The target is a tail assembly chaperone: MKLTVKRPETTVEFCLDGELFSRYEELTADLAEARKMALADGRLNGEPNTIARQIVGLAQEMRAETVTFTLRGMPRQEWAKLIAENPPREDHPVDRTFGANAEALMAEAIPACIVGVKKDGEPVEFTPATDWAELAAEMTDSQYDEFVLKTMSVNRGRQEVPFSQAAYKLTADSEQM

The starting antibody Fv, with its heavy chain (HC) and light chain (LC) each numbered sequentially: VH: QVQLQESGPGLVKPSETLSLTCTVSGFSISDYSLHWVRQAPGKGLEWLGVITYNGNTHYNTPFTSRLTISVDTSKNQFSLKLSSVTAADTAVYYCARLYYVLIRHWGQGTLVTVSS VL: EIVLTQSPDFQSVTPKEKVTITCRASQSVFIFLHWYQQKPDQSPKLLIKHTSVLESGIPSRFSGSGSGTDFTLTINSLEAEDAATYYCQQNGSKLWTFGQGTKLEIK

Predicted starting complex, target first:
Amino acid sequence: MKLTVKRPETTVEFCLDGELFSRYEELTADLAEARKMALADGRLNGEPNTIARQIVGLAQEMRAETVTFTLRGMPRQEWAKLIAENPPREDHPVDRTFGANAEALMAEAIPACIVGVKKDGEPVEFTPATDWAELAAEMTDSQYDEFVLKTMSVNRGRQEVPFSQAAYKLTADSEQM
Amino acid sequence: QVQLQESGPGLVKPSETLSLTCTVSGFSISDYSLHWVRQAPGKGLEWLGVITYNGNTHYNTPFTSRLTISVDTSKNQFSLKLSSVTAADTAVYYCARLYYVLIRHWGQGTLVTVSS
Amino acid sequence: EIVLTQSPDFQSVTPKEKVTITCRASQSVFIFLHWYQQKPDQSPKLLIKHTSVLESGIPSRFSGSGSGTDFTLTINSLEAEDAATYYCQQNGSKLWTFGQGTKLEIK
């Protein structure tokens, strides 16, 4: 049996309408606060449910303005090369945590990982190497951070696979028999 | 060993069309975007435009009416055509390949002189 | 169009001196500002990417800094081989631009 690895993929949804996105963020923060107050107060209260319904309604409106990016993890050696080529800035806590210059690393890694863009299930023309920077410049920090997190996830995150070292040893011993 | 090599006539008459070819080796032309950059004698670099790996073109504003960048996949070549040339179009012309988001490979450049 | 304006246009310098070249963008380009070196009769070579990151094989005497609209290339302890013309370049939009260039000559 020949082992073939399919690199992990994830998606990022991106709303092209910044005003809708900003309102979504406000309502999400309001919901988190309302849930916190409801737990602390101990009373029955419908306010979190009211805010949640507003978020659902707004999300439906946002869907008409939203595209879906598919990101695929890089081969391990290519990822390691990008990390090595973008060393952390001196005395920079974020870069120390990343193990690299986070801004420069993501400037190369995000477009390298984009393999497709869709709107309403239909492909959208997008050439990552030439189109990404312009789009990124128009993002909120929250929108950009979603791409950063997902890019880190597909390249540094471990895909949970039902693999057991005990099961692997049994398979290896069988092949030697 | 990525290589790019510009070729074409070294002399073009005013009002005619300047036509150049970039022949590439060490990579598939359909996998990378190609940029054209020129440099008039004693002057700075001027970006002309790009053809992306999926065939889209973007041209610098002064050239939108005169410039055509195209690809011939059967010959592994990129082409540049600049119509209605004047002496101001005398320059060294470079083709250059995008790697990730940066130009990292340049041709040697070819001088084109526009003269009667 | 994003205009990149370099300063100075020309500088005559002595070996071992520190050299500073600036690049100002007409609009913010975030970190999408890069530096190229071009020696006489040669093609340009990428020196610094994304404001401050040295390209592989570039000597550590080169450094870059800046943010948004104001960027700086620094050569700490100039060497004779650094005599060249230096260009900033931005790719923060689909319409790429270069600065007008800064020529460095050895005294």

All structures and binding outcomes here are computed, not measured.

HC Asn54, in CDR-H2, hydrogen-bonds to target Thr127. Would you class predicted binding after HC N54Y as increased, decreased or unchanged?

Greatly decreased. The variant cannot be placed reliably on the target, so its contacts are unknown. A large aromatic ring probably cannot reproduce the hydrogen bond of the short amide. The starting design remains the baseline.

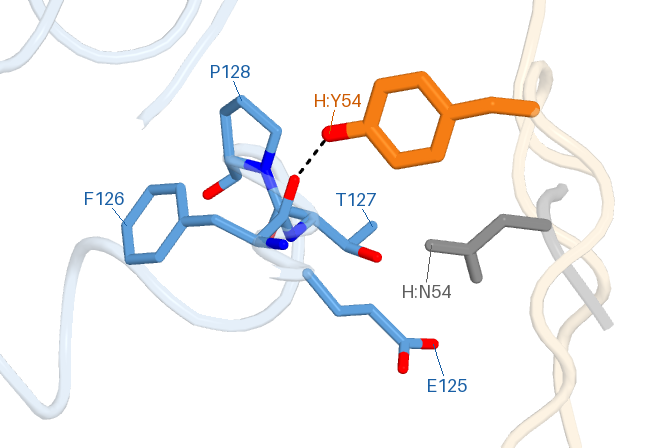
HC N54Y near target Glu125 and Thr127, with the old side chain gray, the new one orange and target residues blue. Here and below, any dashes link polar atoms that lie close in one sampled model; some don't hold up in repeat predictions, and the text doesn't count them.

HC Tyr100, in CDR-H3, rests against target Met74, Leu82 and Ala112. Should you expect HC Y100R to boost binding?

Yes, a large boost is predicted. Arginine forms salt bridges with target Glu78 and Glu85 and lies against target Leu82 and Glu108. It likely suits this acidic, helical surface because its charged tip pairs with carboxylates while its long stem preserves some nonpolar packing. This variant becomes the baseline.

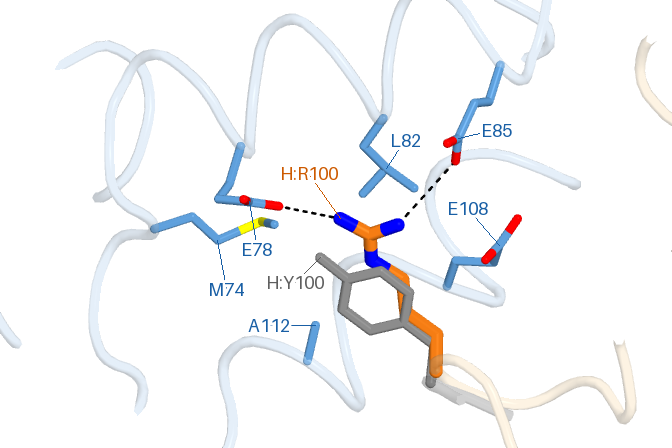
HC Y100R among target Met74, Glu78, Leu82, Glu85, Glu108 and Ala112.

Next in the loop, HC Val101 sits against target Pro111. If you tried HC V101I, what outcome would you anticipate?

A steep decline in predicted binding, with no dependable model of the complex. Isoleucine is only one carbon larger than valine, which suggests there is very little spare room here.

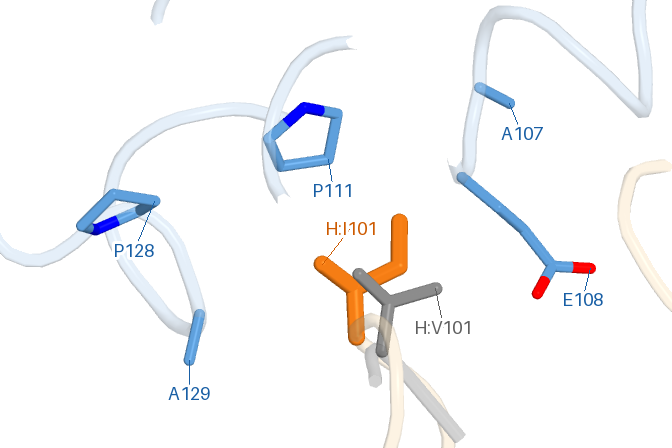
HC V101I beside target Pro111 and Ala129.

HC Tyr53, in CDR-H2, leans on target Thr127. Does HC Y53K make the antibody bind better?

No, modelled binding stays about the same. Lysine finds no lasting partner on the target, so the ring's contact with this loop appears to contribute little. The baseline keeps tyrosine.

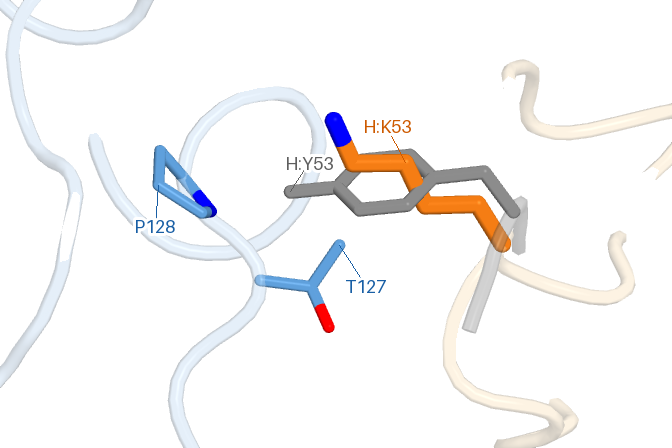
HC Y53K near target Thr127 and Pro128.

LC Asn91, in CDR-L3, only grazes target Ala133. What consequence does LC N91V have for binding?

Binding is predicted to become much weaker. Valine brushes target Ala133 and Glu134, so the contacts do not explain the loss. Asparagine may help hold the antibody's own loop in shape, a job that a branched, nonpolar side chain could do poorly.

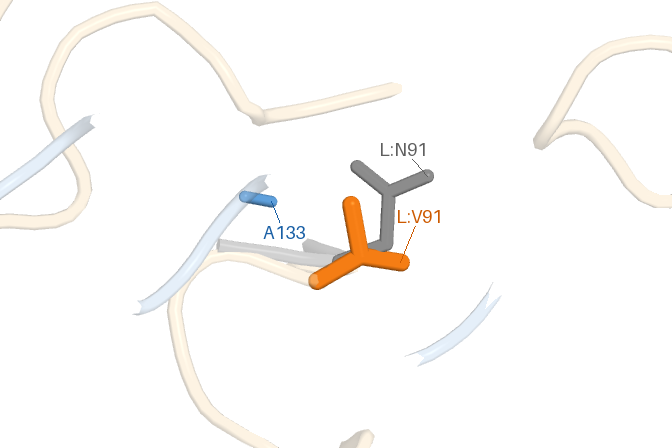
LC N91V beside target Ala133.

LC Lys49, a framework residue, forms a salt bridge with target Glu108. Should you prioritize LC K49R when choosing which binders to make?

There is no particular reason to, as computed binding is essentially unchanged. Arginine keeps the bridge and hydrogen-bonds to target Asn86 and the backbone of target Glu85, while HC Val101 gains contact with target Glu108. The shared positive charge may be what counts, and lysine stays in the baseline.

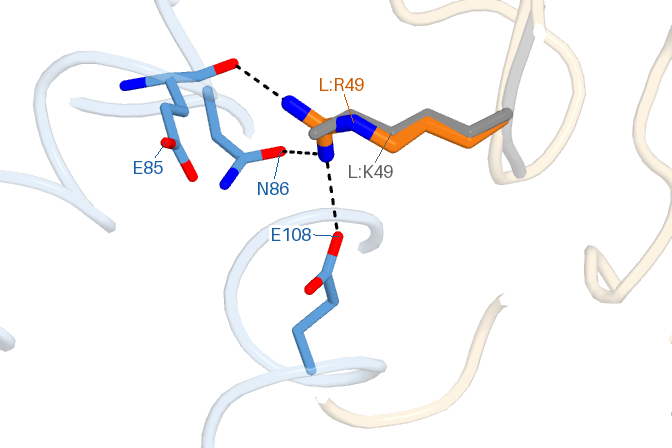
LC K49R with target Glu85, Asn86 and Glu108.

The baseline still has HC Asn54 hydrogen-bonded to target Thr127. With HC N54S, is predicted binding increased, decreased or unchanged?

Decreased. Serine bonds to target Glu125 instead, and HC Asn56 gains packing against that same glutamate. Since both a smaller and a larger side chain fall short, asparagine's particular reach and geometry seem to suit this target loop.

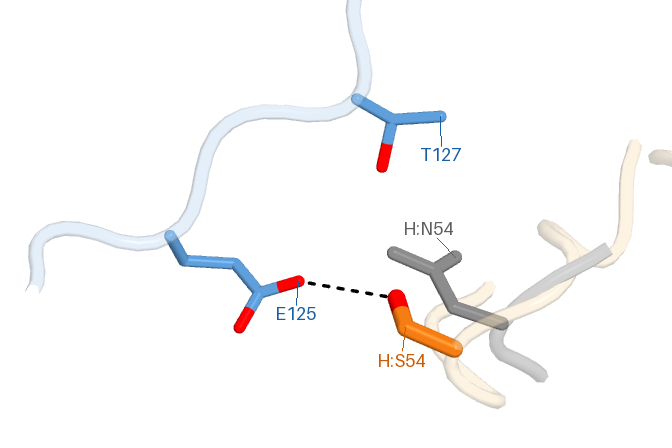
HC N54S with target Glu125 and Thr127.

LC Val53, in CDR-L2, contacts Ala104 on a target helix. Should you expect LC V53L to strengthen binding?

No, expect a sharp decline. The modelling yields no trustworthy bound arrangement from which to read new contacts. Leucine is also nonpolar but reaches farther and branches differently, so it may crowd the helix.

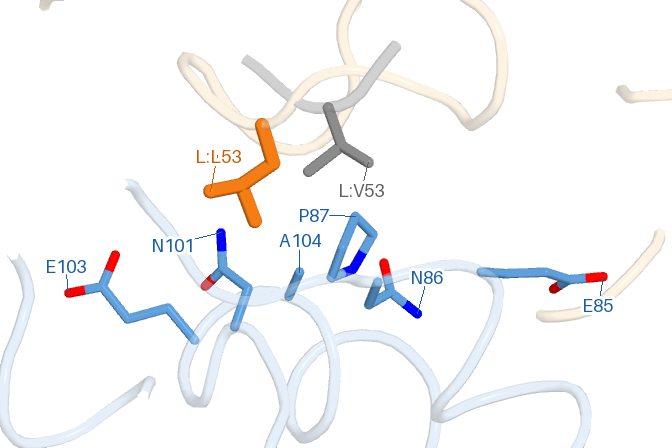
LC V53L near target Asn86, Asn101, Glu103 and Ala104.

LC His50, also in CDR-L2, lies across target Ala104, Ala107 and Glu108. What would you anticipate for binding if you tried LC H50W?

A predicted decline. Tryptophan covers the same residues and adds a hydrogen bond to target Glu108, and LC Phe32 now meets target Ala107. However, HC Arg100 loses its packing against target Leu82. The larger ring may shift the interface enough to cost more than the added contacts return.

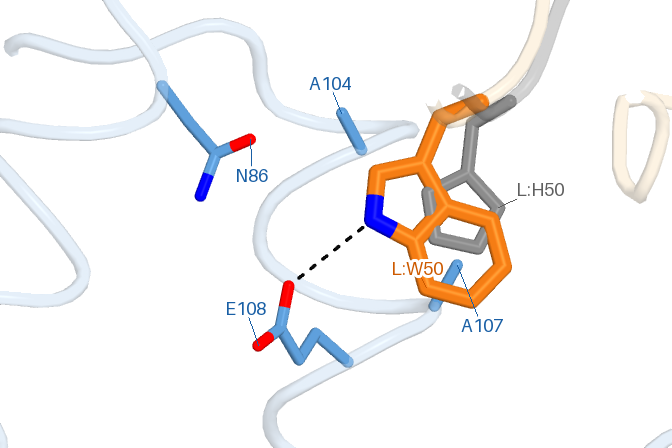
LC H50W with target Ala104, Ala107 and Glu108.

HC Val101 offers a nonpolar surface to target Pro111. Does HC V101D make the antibody bind the target better?

No, it is predicted to bind far worse, and no reliable placement emerges. Aspartate would probably have to shed water to sit against the proline ring, and it brings negative charge close to an already acidic surface.

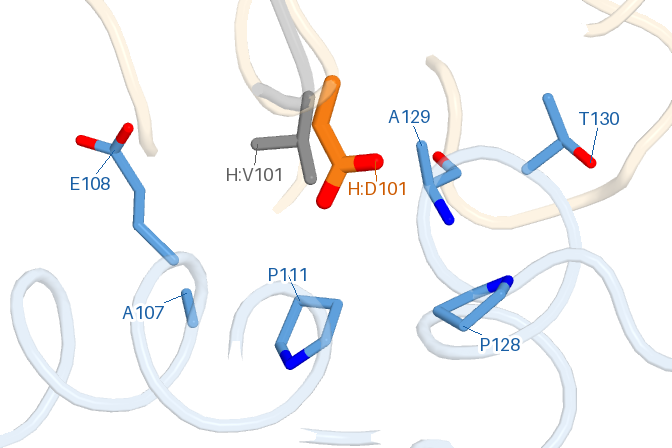
HC V101D, laid onto the baseline's pose, near target Glu108, Pro111 and Ala129.

HC Tyr99, in CDR-H3, hydrogen-bonds to target Lys81. What does HC Y99N do to binding?

Essentially nothing, by prediction. Asparagine only skims target Glu108, while HC Arg100 gains packing against target Ala112 and loses its bridge to target Glu78. These shifts may offset one another, and the tyrosine's hydrogen bond looks dispensable. The substitution is not carried forward.

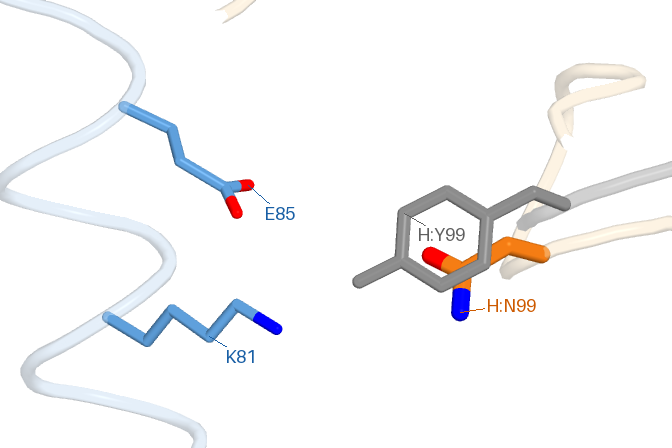
HC Y99N near target Lys81 and Glu85.

LC Gly92, in CDR-L3, makes only glancing contact with target Ala133 and Glu134. Does LC G92L deserve priority among the binders you might make?

Yes, predicted binding rises. Leucine settles against target Ala133, and its backbone hydrogen-bonds to that of target Glu134. LC Phe30 gains contact with target Ala137, though LC Lys94 loses its packing against target Asp131. Leucine plausibly fills space that glycine left empty and steadies the loop against the helix. It joins HC Y100R in the baseline.

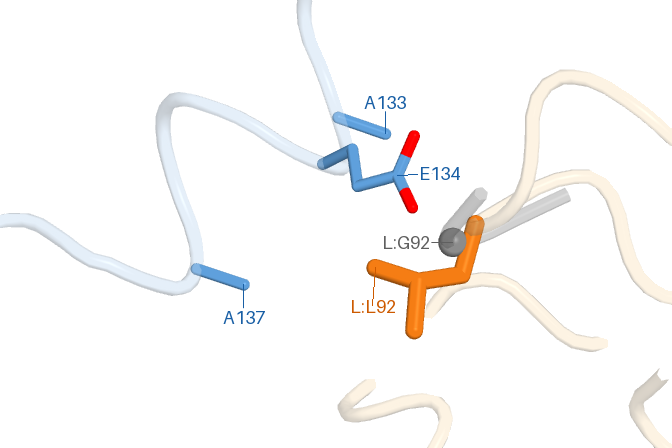
LC G92L with target Ala133, Glu134 and Ala137.

In this baseline, HC Val101 still rests on target Pro111. Does HC V101P leave predicted binding increased, decreased or unchanged?

Strongly decreased. Proline contacts target Ala129 instead, and HC Arg100 no longer packs against target Glu108. The constrained backbone may reshape CDR-H3. Together with the isoleucine and aspartate results, this suggests a site closely matched to valine's size, shape and nonpolar character.

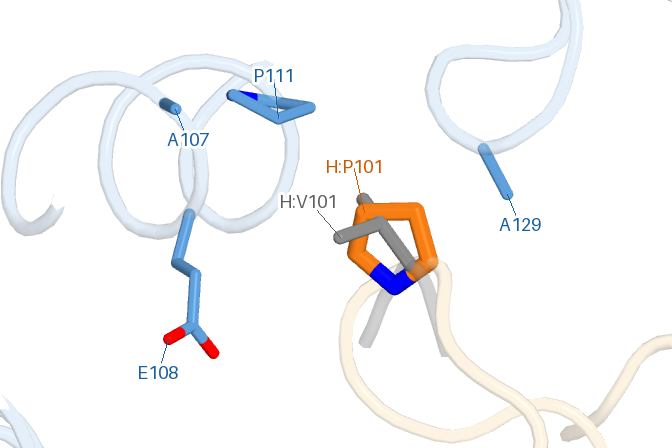
HC V101P near target Glu108, Pro111 and Ala129.

HC Asn56, in CDR-H2, makes a hydrogen bond to target Glu125. Is HC N56H likely to boost binding?

No, expect no real change. Histidine keeps the hydrogen bond and also lies against the glutamate. Either polar side chain seems able to serve this partner, and the baseline retains asparagine.

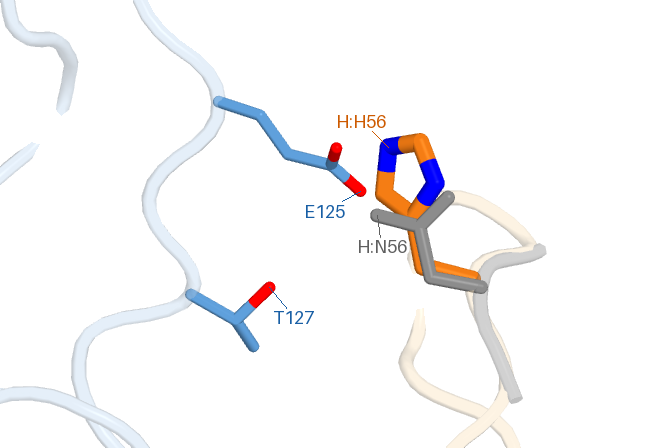
HC N56H beside target Glu125 and Thr127.

LC Ser52, in CDR-L2, just reaches target Asn101. If you made LC S52A, how would you expect binding to respond?

With essentially no predicted change. Alanine has no consistent contact with the target, suggesting that the serine hydroxyl adds little at this edge of the interface. Serine stays.

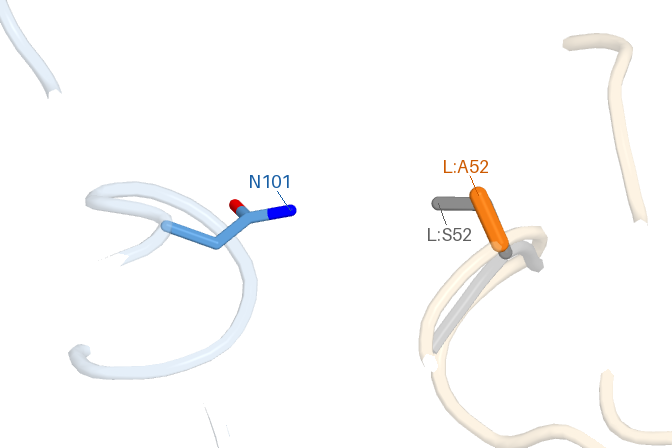
LC S52A near target Asn101.

HC Ser33, in CDR-H1, has no persistent contact with the target. Does HC S33D improve binding?

No, computed binding holds about level. Aspartate comes into faint contact with target Thr127 and Ala129. Neither offers a positive charge to pair with, which may be why nothing is gained. The baseline is unchanged.

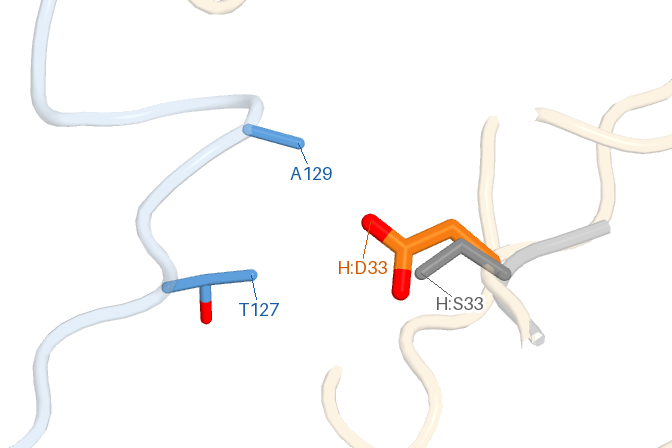
HC S33D near target Thr127 and Ala129.

LC Phe30, in CDR-L1, lies against target Ala137. What is the consequence of LC F30V for binding?

None of note is predicted. The smaller valine hardly reaches that alanine, so the ring's packing appears to be a minor part of the interface. Phenylalanine is kept.

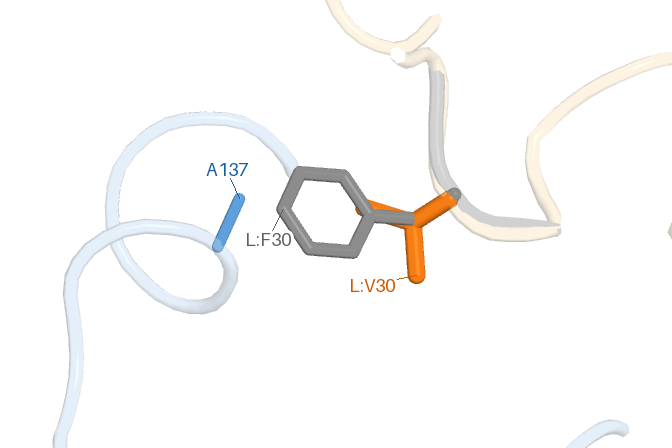
LC F30V beside target Ala137.

The best design overall carries HC Y100R/LC G92L, has a confidently modelled interface and is predicted to bind far better than the start: VH: QVQLQESGPGLVKPSETLSLTCTVSGFSISDYSLHWVRQAPGKGLEWLGVITYNGNTHYNTPFTSRLTISVDTSKNQFSLKLSSVTAADTAVYYCARLYRVLIRHWGQGTLVTVSS VL: EIVLTQSPDFQSVTPKEKVTITCRASQSVFIFLHWYQQKPDQSPKLLIKHTSVLESGIPSRFSGSGSGTDFTLTINSLEAEDAATYYCQQNLSKLWTFGQGTKLEIK

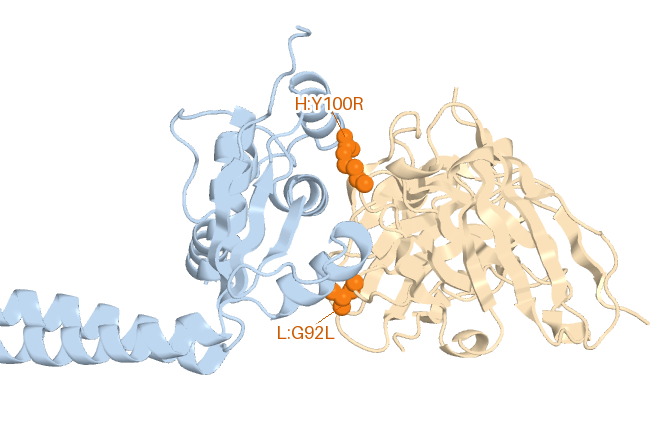
The whole final complex, with the target pale blue, the antibody pale orange and the side chains from HC Y100R/LC G92L as orange spheres.

Against this target, the predictions chiefly favor positive charge facing the glutamates of its helices. In the final model, HC Arg100 forms salt bridges with target Glu78, Glu85 and Glu108 while resting on target Leu82. HC Arg104 and LC Lys49 also pair with target Glu108, and arginine serves about as well as lysine at LC position 49. Placement matters, since a lysine at HC position 53 brings no benefit.

The predictions also favor closely fitted side chains over the target's alanines and proline. These include HC Val101 against target Pro111, LC His50 across target Ala104 and Ala107, and LC Leu92 against target Ala133, with its backbone bonded to target Glu134. Nearby, LC Lys94 pairs with target Asp131, while at the target's Glu125 a hydrogen-bonding asparagine or histidine suits HC position 56. HC Asn54, LC Val53 and LC Asn91 are worth keeping too: they are not among the main contacts of the final model, yet every replacement tried lowers predicted binding.

The changes to avoid are added bulk at LC positions 50 and 53, and a larger, acidic or backbone-constraining residue at HC position 101. HC positions 33, 53 and 99 and LC positions 30 and 52 tolerate the substitutions tried. Extra contacts alone do not ensure better predicted binding, which seems to depend on charge that reaches the glutamates and packing that fills space without crowding it.